A glycine on the face of a helix, leaving a hollow among leucines and a valine, is the most distinctive residue of this site on a RelE/ParE family toxin from Lactococcus. Beside the helix runs a short hydrophobic strand, and charged residues line the rim. The binder is a nanobody, numbered sequentially along its chain rather than by an antibody scheme.

The target: MAHEFKLVFSEESKRYLKKIYDYIVLNFFSEISARRKVDLLLLGSEVLEKIPELGFDVFQKTGKKFLGMENIRILVIEKYLAVYQIDFEENTINIFRFLNIKTNYLRYLR

The starting nanobody: DVQLQESGGGLVQAGGSLRLSCAASGSTIRFKIMGWWRQAPGKEREFVARITRGGSTDLADSVKGRFTISIDSAENTLALQMNRLKPEDTAVYYCFAFDDTLYWGQGTQVTVSS

A model of the two together, with the target as the first chain:
């Protein structure tokens, strides 16, 4: 059976996209660059609808939970991380948040 | 720093052919997966094709039999051969590549006229 997954963005992830957009406009005066950066994250996230397991499994890779949760995956999209979970019951890809790659995500591991 | 650069886009009449290329600069990474995504004006972005390092391919139903995806082994260069083009194939085509990090190109315009 072919499985079609649908993206679901958390409110936190949506706020981060707006934050990136606003940061670039305010600091570099370029709506084109801001739009391109947001599109990078959206397009990268959309790949997960076709390849849900592209990001690495945090628990499998590190032996630790992400914020106390199992079954969390991270996809590296250039200089950003998409933190997500696959919901096999609802056939959804739940994007919890985006992080800058400079963020030490290890601090979220328990 | 890895950058993907698409080339080969342009204007072509319906029934014609184009060959898109995608090359990585700034790295000798051997990508595990490479492929193409596209977006037509006013439409959602859609998957076109992917190829794995082992040679396994997957193409969207709308392009099967017309498009062929390949990797040039000598150059680590991704190619998309597009034959029997239709106006519906008009879109910006984006290259992607993955090796534990997902990279995207800037896109190249393909316009198919009647």

Every structure here is a model, and every statement about binding is a prediction drawn from it, not a measurement.

The nanobody's Leu102 and Trp104 lie over that glycine, Gly44, while its CDR3 backbone pairs with the target's Val76 and Glu78. Its framework residues Trp37, Arg45, Phe47 and Tyr94 cover the helix between the target's Leu43 and Lys50. All substitutions are in the nanobody, and each mutant is made from the running best and compared with it.

We begin with Asp100 to Ser and Thr101 to Ile, both in CDR3. The aspartate grazes the target's Val76, and the threonine rests against Val76 and Glu78. Predicted binding is essentially unchanged, so the starting design stays. The new residues keep the same partners, suggesting that neither the charge nor the threonine hydroxyl is essential.

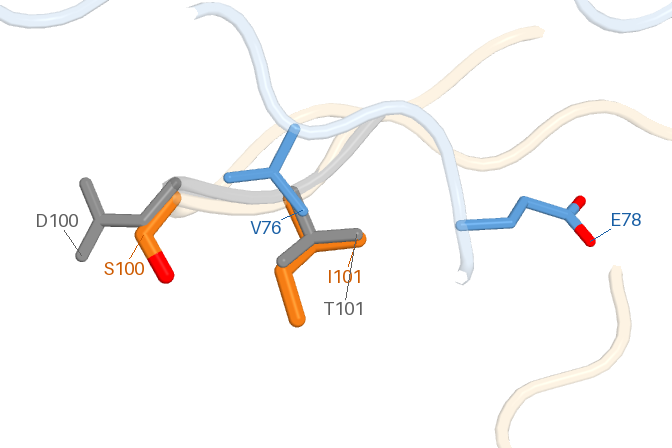
Asp100 to Ser and Thr101 to Ile beside the target's Val76 and Glu78, with old side chains gray, new ones orange and target residues blue. These views use one predicted model apiece and draw its polar contacts as dashes; the text goes by what most predictions agree on, which may be fewer bonds.

Phe96 to Trp enlarges a CDR3 residue that has no consistent contact with the target. The modelled interface comes out about level. The indole reaches the target's Val47 and Ile51, but the nanobody's Trp37 and Tyr94 lose contacts along the helix, which may cancel the gain.

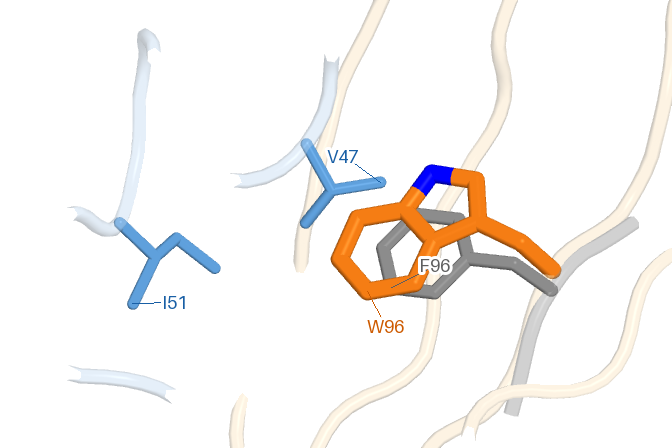
Phe96 to Trp near the target's Val47 and Ile51.

Asp100 to Tyr puts a ring where the aspartate skims the target's Val76. This is predicted to weaken binding. The mutant has no reliable placement on the target, so contacts offer no explanation, though the loop may accommodate a bulky ring poorly.

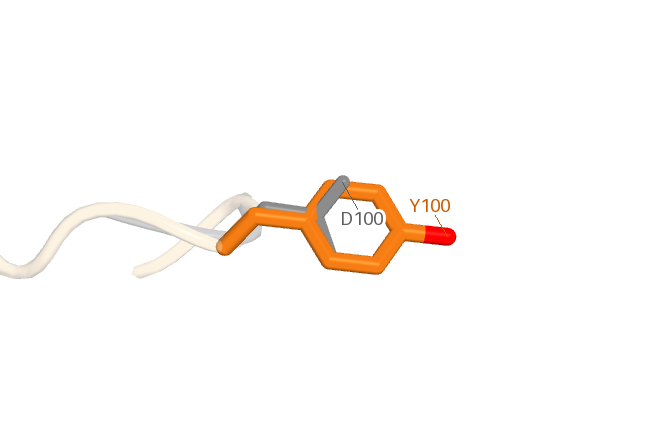
Asp100 to Tyr, with no target residue close enough to be drawn.

Next come Phe98 to Trp and Tyr103 to His, again in CDR3. The phenylalanine sits against the target's Leu54 and Leu75, while the tyrosine only brushes Glu78. The modelled interface deteriorates sharply, and no convincing complex emerges. An indole may be too large for the leucine patch, but the histidine could also be responsible.

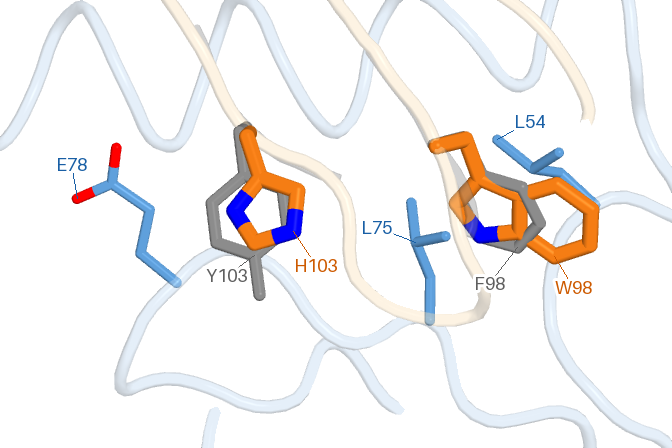
Phe98 to Trp and Tyr103 to His with the target's Leu54, Leu75 and Glu78.

Asp100 to Gln and Thr101 to Arg bring longer side chains to the positions beside the target's Val76 and Glu78. Neither gain nor loss is predicted. Arg101 preserves the threonine's contacts and adds a hydrogen bond to the Glu78 backbone, perhaps offset by the cost of ordering so flexible a residue.

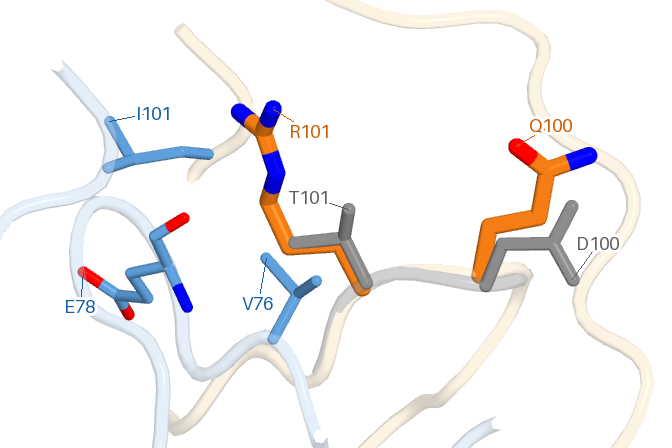
Asp100 to Gln and Thr101 to Arg with the target's Val76, Glu78 and Ile101.

Thr101 to Ser removes just a methyl group from the residue lying against the target's Val76 and Glu78. The modelled interface deteriorates, and its geometry becomes uncertain. Since isoleucine and arginine are tolerated, the position probably needs more nonpolar surface than serine offers.

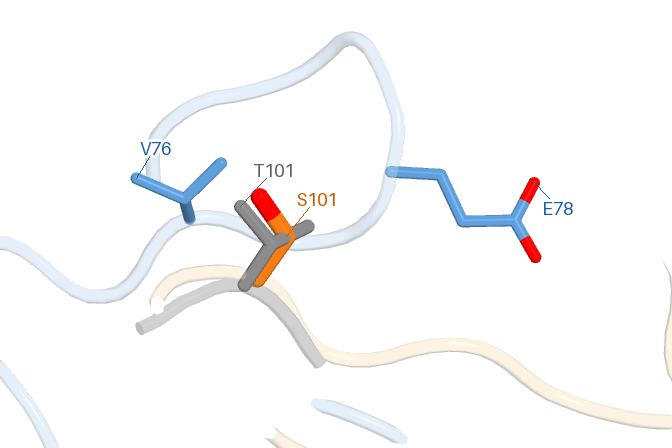
Thr101 to Ser beside the target's Val76 and Glu78.

In CDR2, Arg50 to Ser shortens a side chain that leans on the target's Ile51. The substitution is predicted to strengthen binding, and this mutant becomes the running best. Serine makes no lasting contact, so the benefit presumably comes from removing arginine, whose charge may sit badly by an isoleucine and near the target's Lys50.

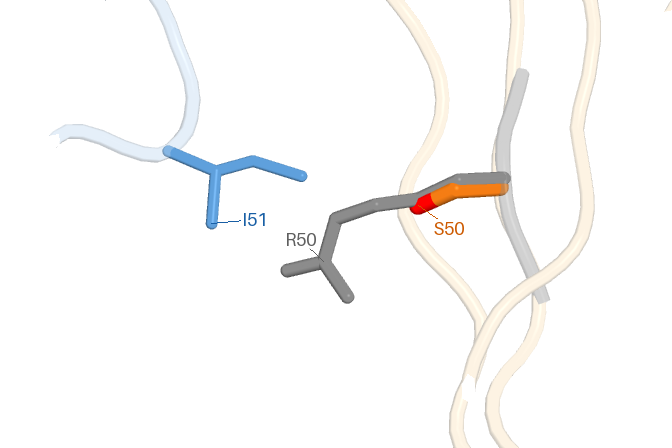
Arg50 to Ser opposite the target's Ile51.

With Ser50 in place, we take Ile33 to Trp and Leu102 to Phe. The isoleucine, in CDR1, lightly touches the target's Ile51 and Leu54, and the leucine nestles among Gly44, Val47 and Ile77. Predicted binding weakens greatly, with no dependable pose. A rigid ring may crowd the hollow and disturb the backbone pairing, although Trp33 cannot be cleared of blame.

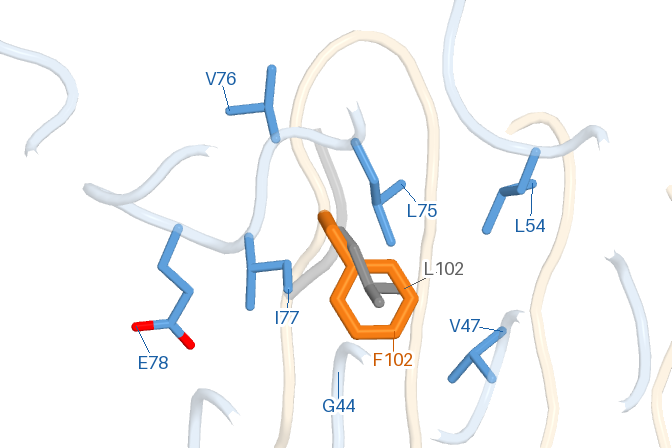
Leu102 to Phe, laid onto the earlier design's pose, among the target's Gly44, Val47, Leu54 and Leu75 to Glu78.

Asp100 to Asn neutralizes the residue at the edge of the target's Val76, and Leu102 to Val shortens the one reaching Gly44, Val47 and Ile77. The pair is predicted to weaken binding severely, and the nanobody finds no settled position. Other small neutral residues are tolerated at 100, so an underfilled hollow is the likelier cause.

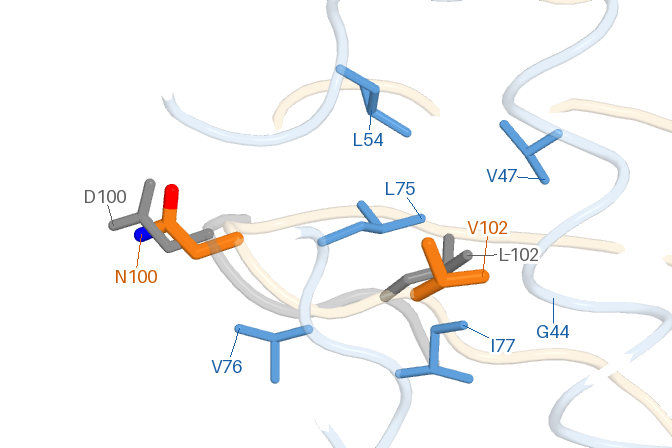
Asp100 to Asn and Leu102 to Val with the target's Gly44, Val47, Leu54 and Leu75 to Ile77.

Leu102 to Met, on its own, changes the shape of the side chain touching the target's Gly44, Val47 and Ile77. The modelled interface deteriorates. Methionine preserves the backbone hydrogen bonds and the contacts with Gly44 and Val47, but touches Leu75 instead of Ile77. Hydrophobicity alone seems insufficient, with leucine's fork fitting better than an unbranched chain.

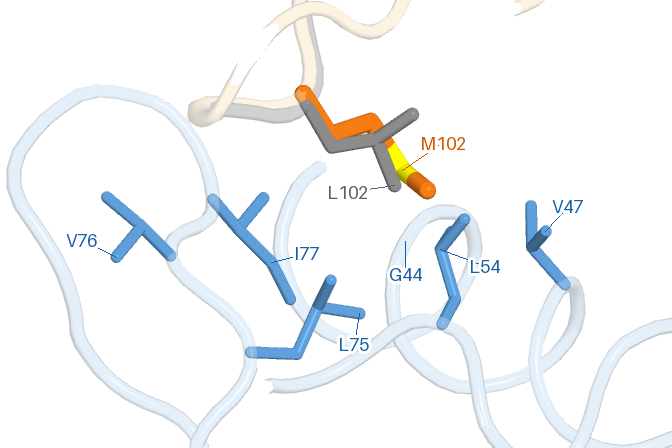
Leu102 to Met among the target's Gly44, Val47, Leu54 and Leu75 to Ile77.

Phe98 to Val and Tyr103 to Lys replace the rings that cover the target's Leu54 and Leu75 and skirt its Glu78. A large loss of binding is predicted, and the complex cannot be modelled with confidence. Valine may fall short of the leucines, and any attraction between lysine and the glutamate fails to rescue the pair.

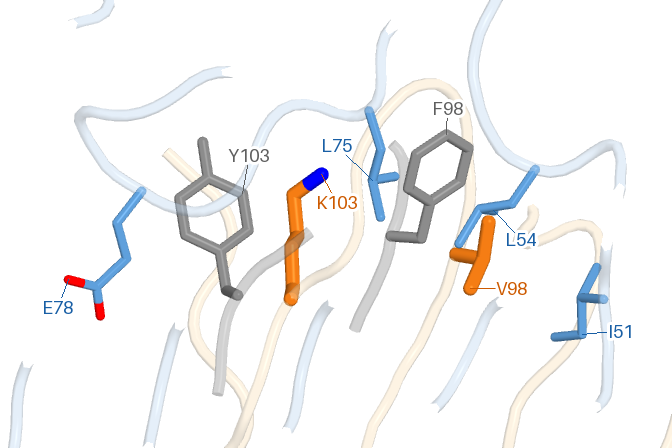
Phe98 to Val and Tyr103 to Lys with the target's Ile51, Leu54, Leu75 and Glu78.

Thr101 to Val and Leu102 to Asn alter neighbors, the first against the target's Val76 and Glu78, the second over Gly44, Val47 and Ile77. The modelled interface deteriorates badly and loses any clear arrangement. Valine resembles the tolerated isoleucine, so suspicion falls on burying a polar amide in the hydrophobic hollow.

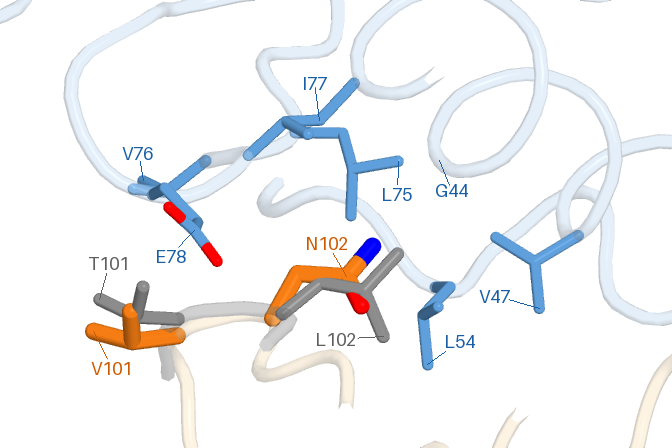
Thr101 to Val and Leu102 to Asn with the target's Gly44, Val47, Leu54 and Leu75 to Glu78.

Asp100 to Thr, at the fringe of the target's Val76, is combined with Leu102 to Met, over Gly44, Val47 and Ile77. Binding is predicted to weaken, and the pose is ill defined. Methionine is already unfavorable alone, and threonine evidently does not compensate.

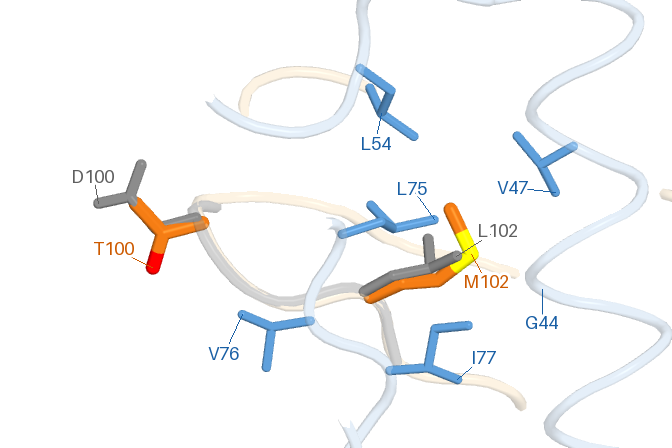
Asp100 to Thr and Leu102 to Met with the target's Gly44, Val47, Leu54 and Leu75 to Ile77.

Thr101 to Val and Tyr103 to Trp flank the leucine, where threonine meets the target's Val76 and Glu78 and tyrosine just reaches Glu78. The modelled interface improves, and both substitutions join Ser50 in the running best. Val101 keeps the threonine's partners, while Trp103 lies more fully against Glu78. Valine's liking for strands and the broader ring could each help, but their shares cannot be separated.

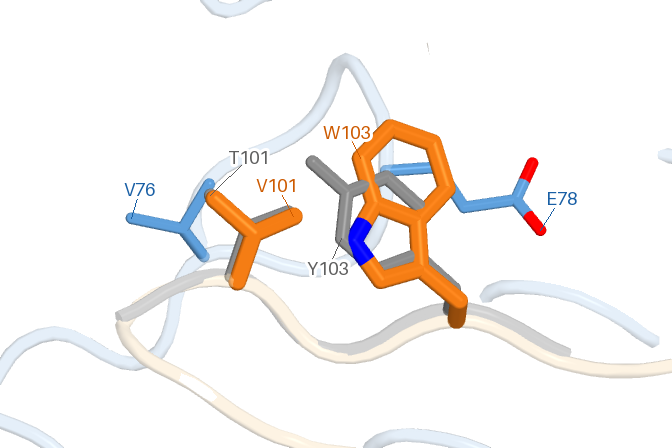
Thr101 to Val and Tyr103 to Trp beside the target's Val76 and Glu78.

Ile33 to Gln and Asp100 to Ser act on residues that graze the target, the first at Ile51 and Leu54, the second at Val76. Together they are predicted to weaken binding. Gln33 settles against Ile51, and Ser100 remains marginal. As serine appeared harmless earlier, the amide beside a hydrophobic patch is the more plausible liability.

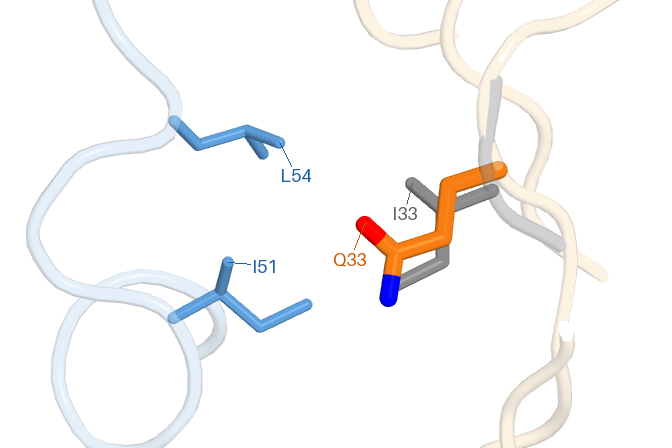
Ile33 to Gln near the target's Ile51 and Leu54.

Phe96 to Trp returns on this newer background, where the phenylalanine still has no regular partner on the target. Predicted binding holds about steady, and the substitution is not kept. The indole touches the target's Ile51, apparently to little effect.

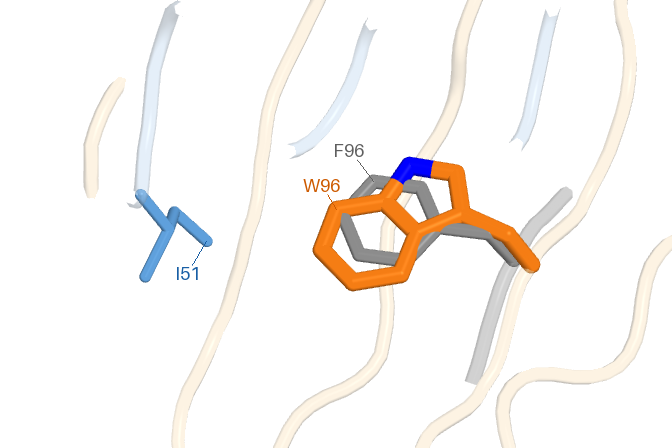
Phe96 to Trp near the target's Ile51.

Phe98 to Val is now paired with Leu102 to His. The phenylalanine covers the target's Leu54 and Leu75, and the leucine contacts Gly44, Val47, Leu75 and Ile77. The modelled interface deteriorates steeply, leaving no trustworthy pose. Either lost bulk at 98 or a polar ring at 102 could account for it.

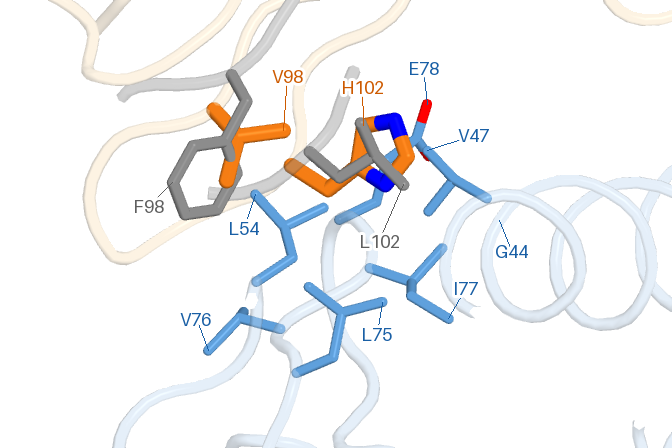
Phe98 to Val and Leu102 to His with the target's Gly44, Val47, Leu54 and Leu75 to Glu78.

Ser50 to His and Phe96 to Trp enlarge residues that both lack a persistent target contact. The combination is predicted to strengthen binding and becomes the running best. His50 meets the target's Ile51, and Trp96 meets Val47, while the nanobody's Leu102 lets go of Val47 and Leu75. Trp96 alone makes no difference, which points to histidine or to cooperation between them. A compact, largely neutral ring may restore the Ile51 contact without arginine's charge.

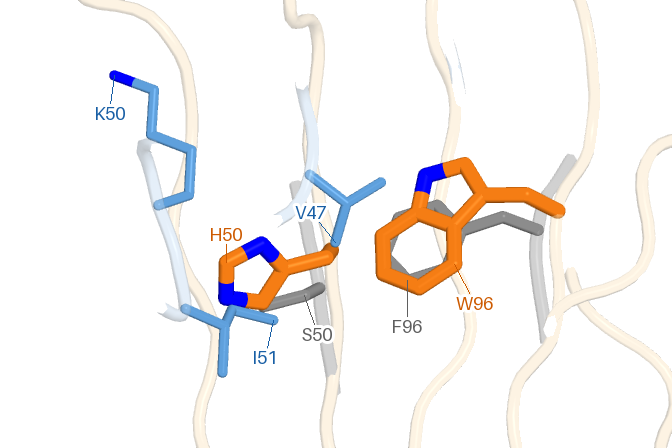
Ser50 to His and Phe96 to Trp with the target's Val47, Lys50 and Ile51.

Ile33 to Phe and Phe98 to Met change the residues resting on the target's Ile51 and on its Leu54 and Leu75, respectively. Predicted binding weakens markedly. Yet Phe33 touches both Ile51 and Leu54, and Met98 retains the leucines. The target's Val47 loses the nanobody's Trp37 and regains its Leu102, a reshuffle that hardly explains so large a drop.

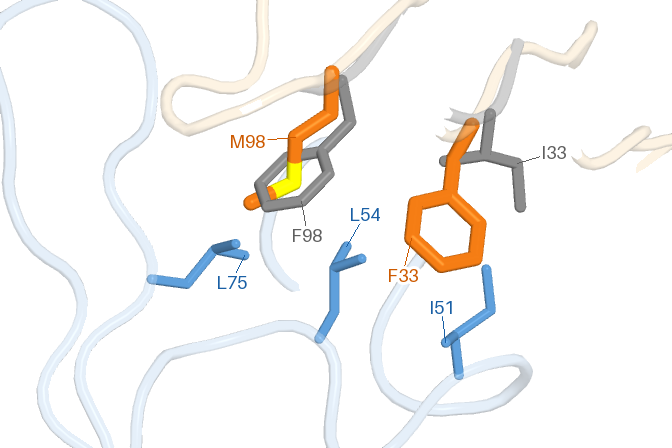
Ile33 to Phe and Phe98 to Met with the target's Ile51, Leu54 and Leu75.

The best design overall carries Arg50 to His, Phe96 to Trp, Thr101 to Val and Tyr103 to Trp. It is predicted to bind far more strongly than the start, although confidence in its modelled interface is only moderate.

Its sequence: DVQLQESGGGLVQAGGSLRLSCAASGSTIRFKIMGWWRQAPGKEREFVAHITRGGSTDLADSVKGRFTISIDSAENTLALQMNRLKPEDTAVYYCWAFDDVLWWGQGTQVTVSS

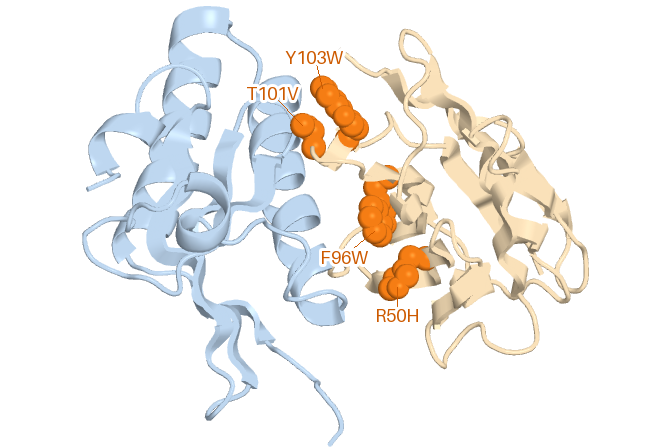
The final complex, with the target pale blue, the nanobody pale orange and the side chains that differ from the start as orange spheres.

For this target, the predictions favor a CDR3 that pairs its backbone with the target's Val76 and Glu78 and sets Leu102 over Gly44 and Ile77. They also favor keeping Phe98 against the target's Leu54 and Leu75, and Ile33 by its Ile51. Every mutant altering the nanobody's 33, 98 or 102 fares worse, though only Met102 is tested alone. The framework supplies the rest, untested by substitution: Trp37 and Trp104 cover the target's helix, and Arg45 forms salt bridges with its Asp39 and Glu46.

Around that core, the models prefer valine at the nanobody's 101 together with tryptophan at 103, and histidine at 50 together with tryptophan at 96. They argue against arginine at 50, tyrosine at 100, serine at 101, and any departure from leucine's size, shape or nonpolar character at 102.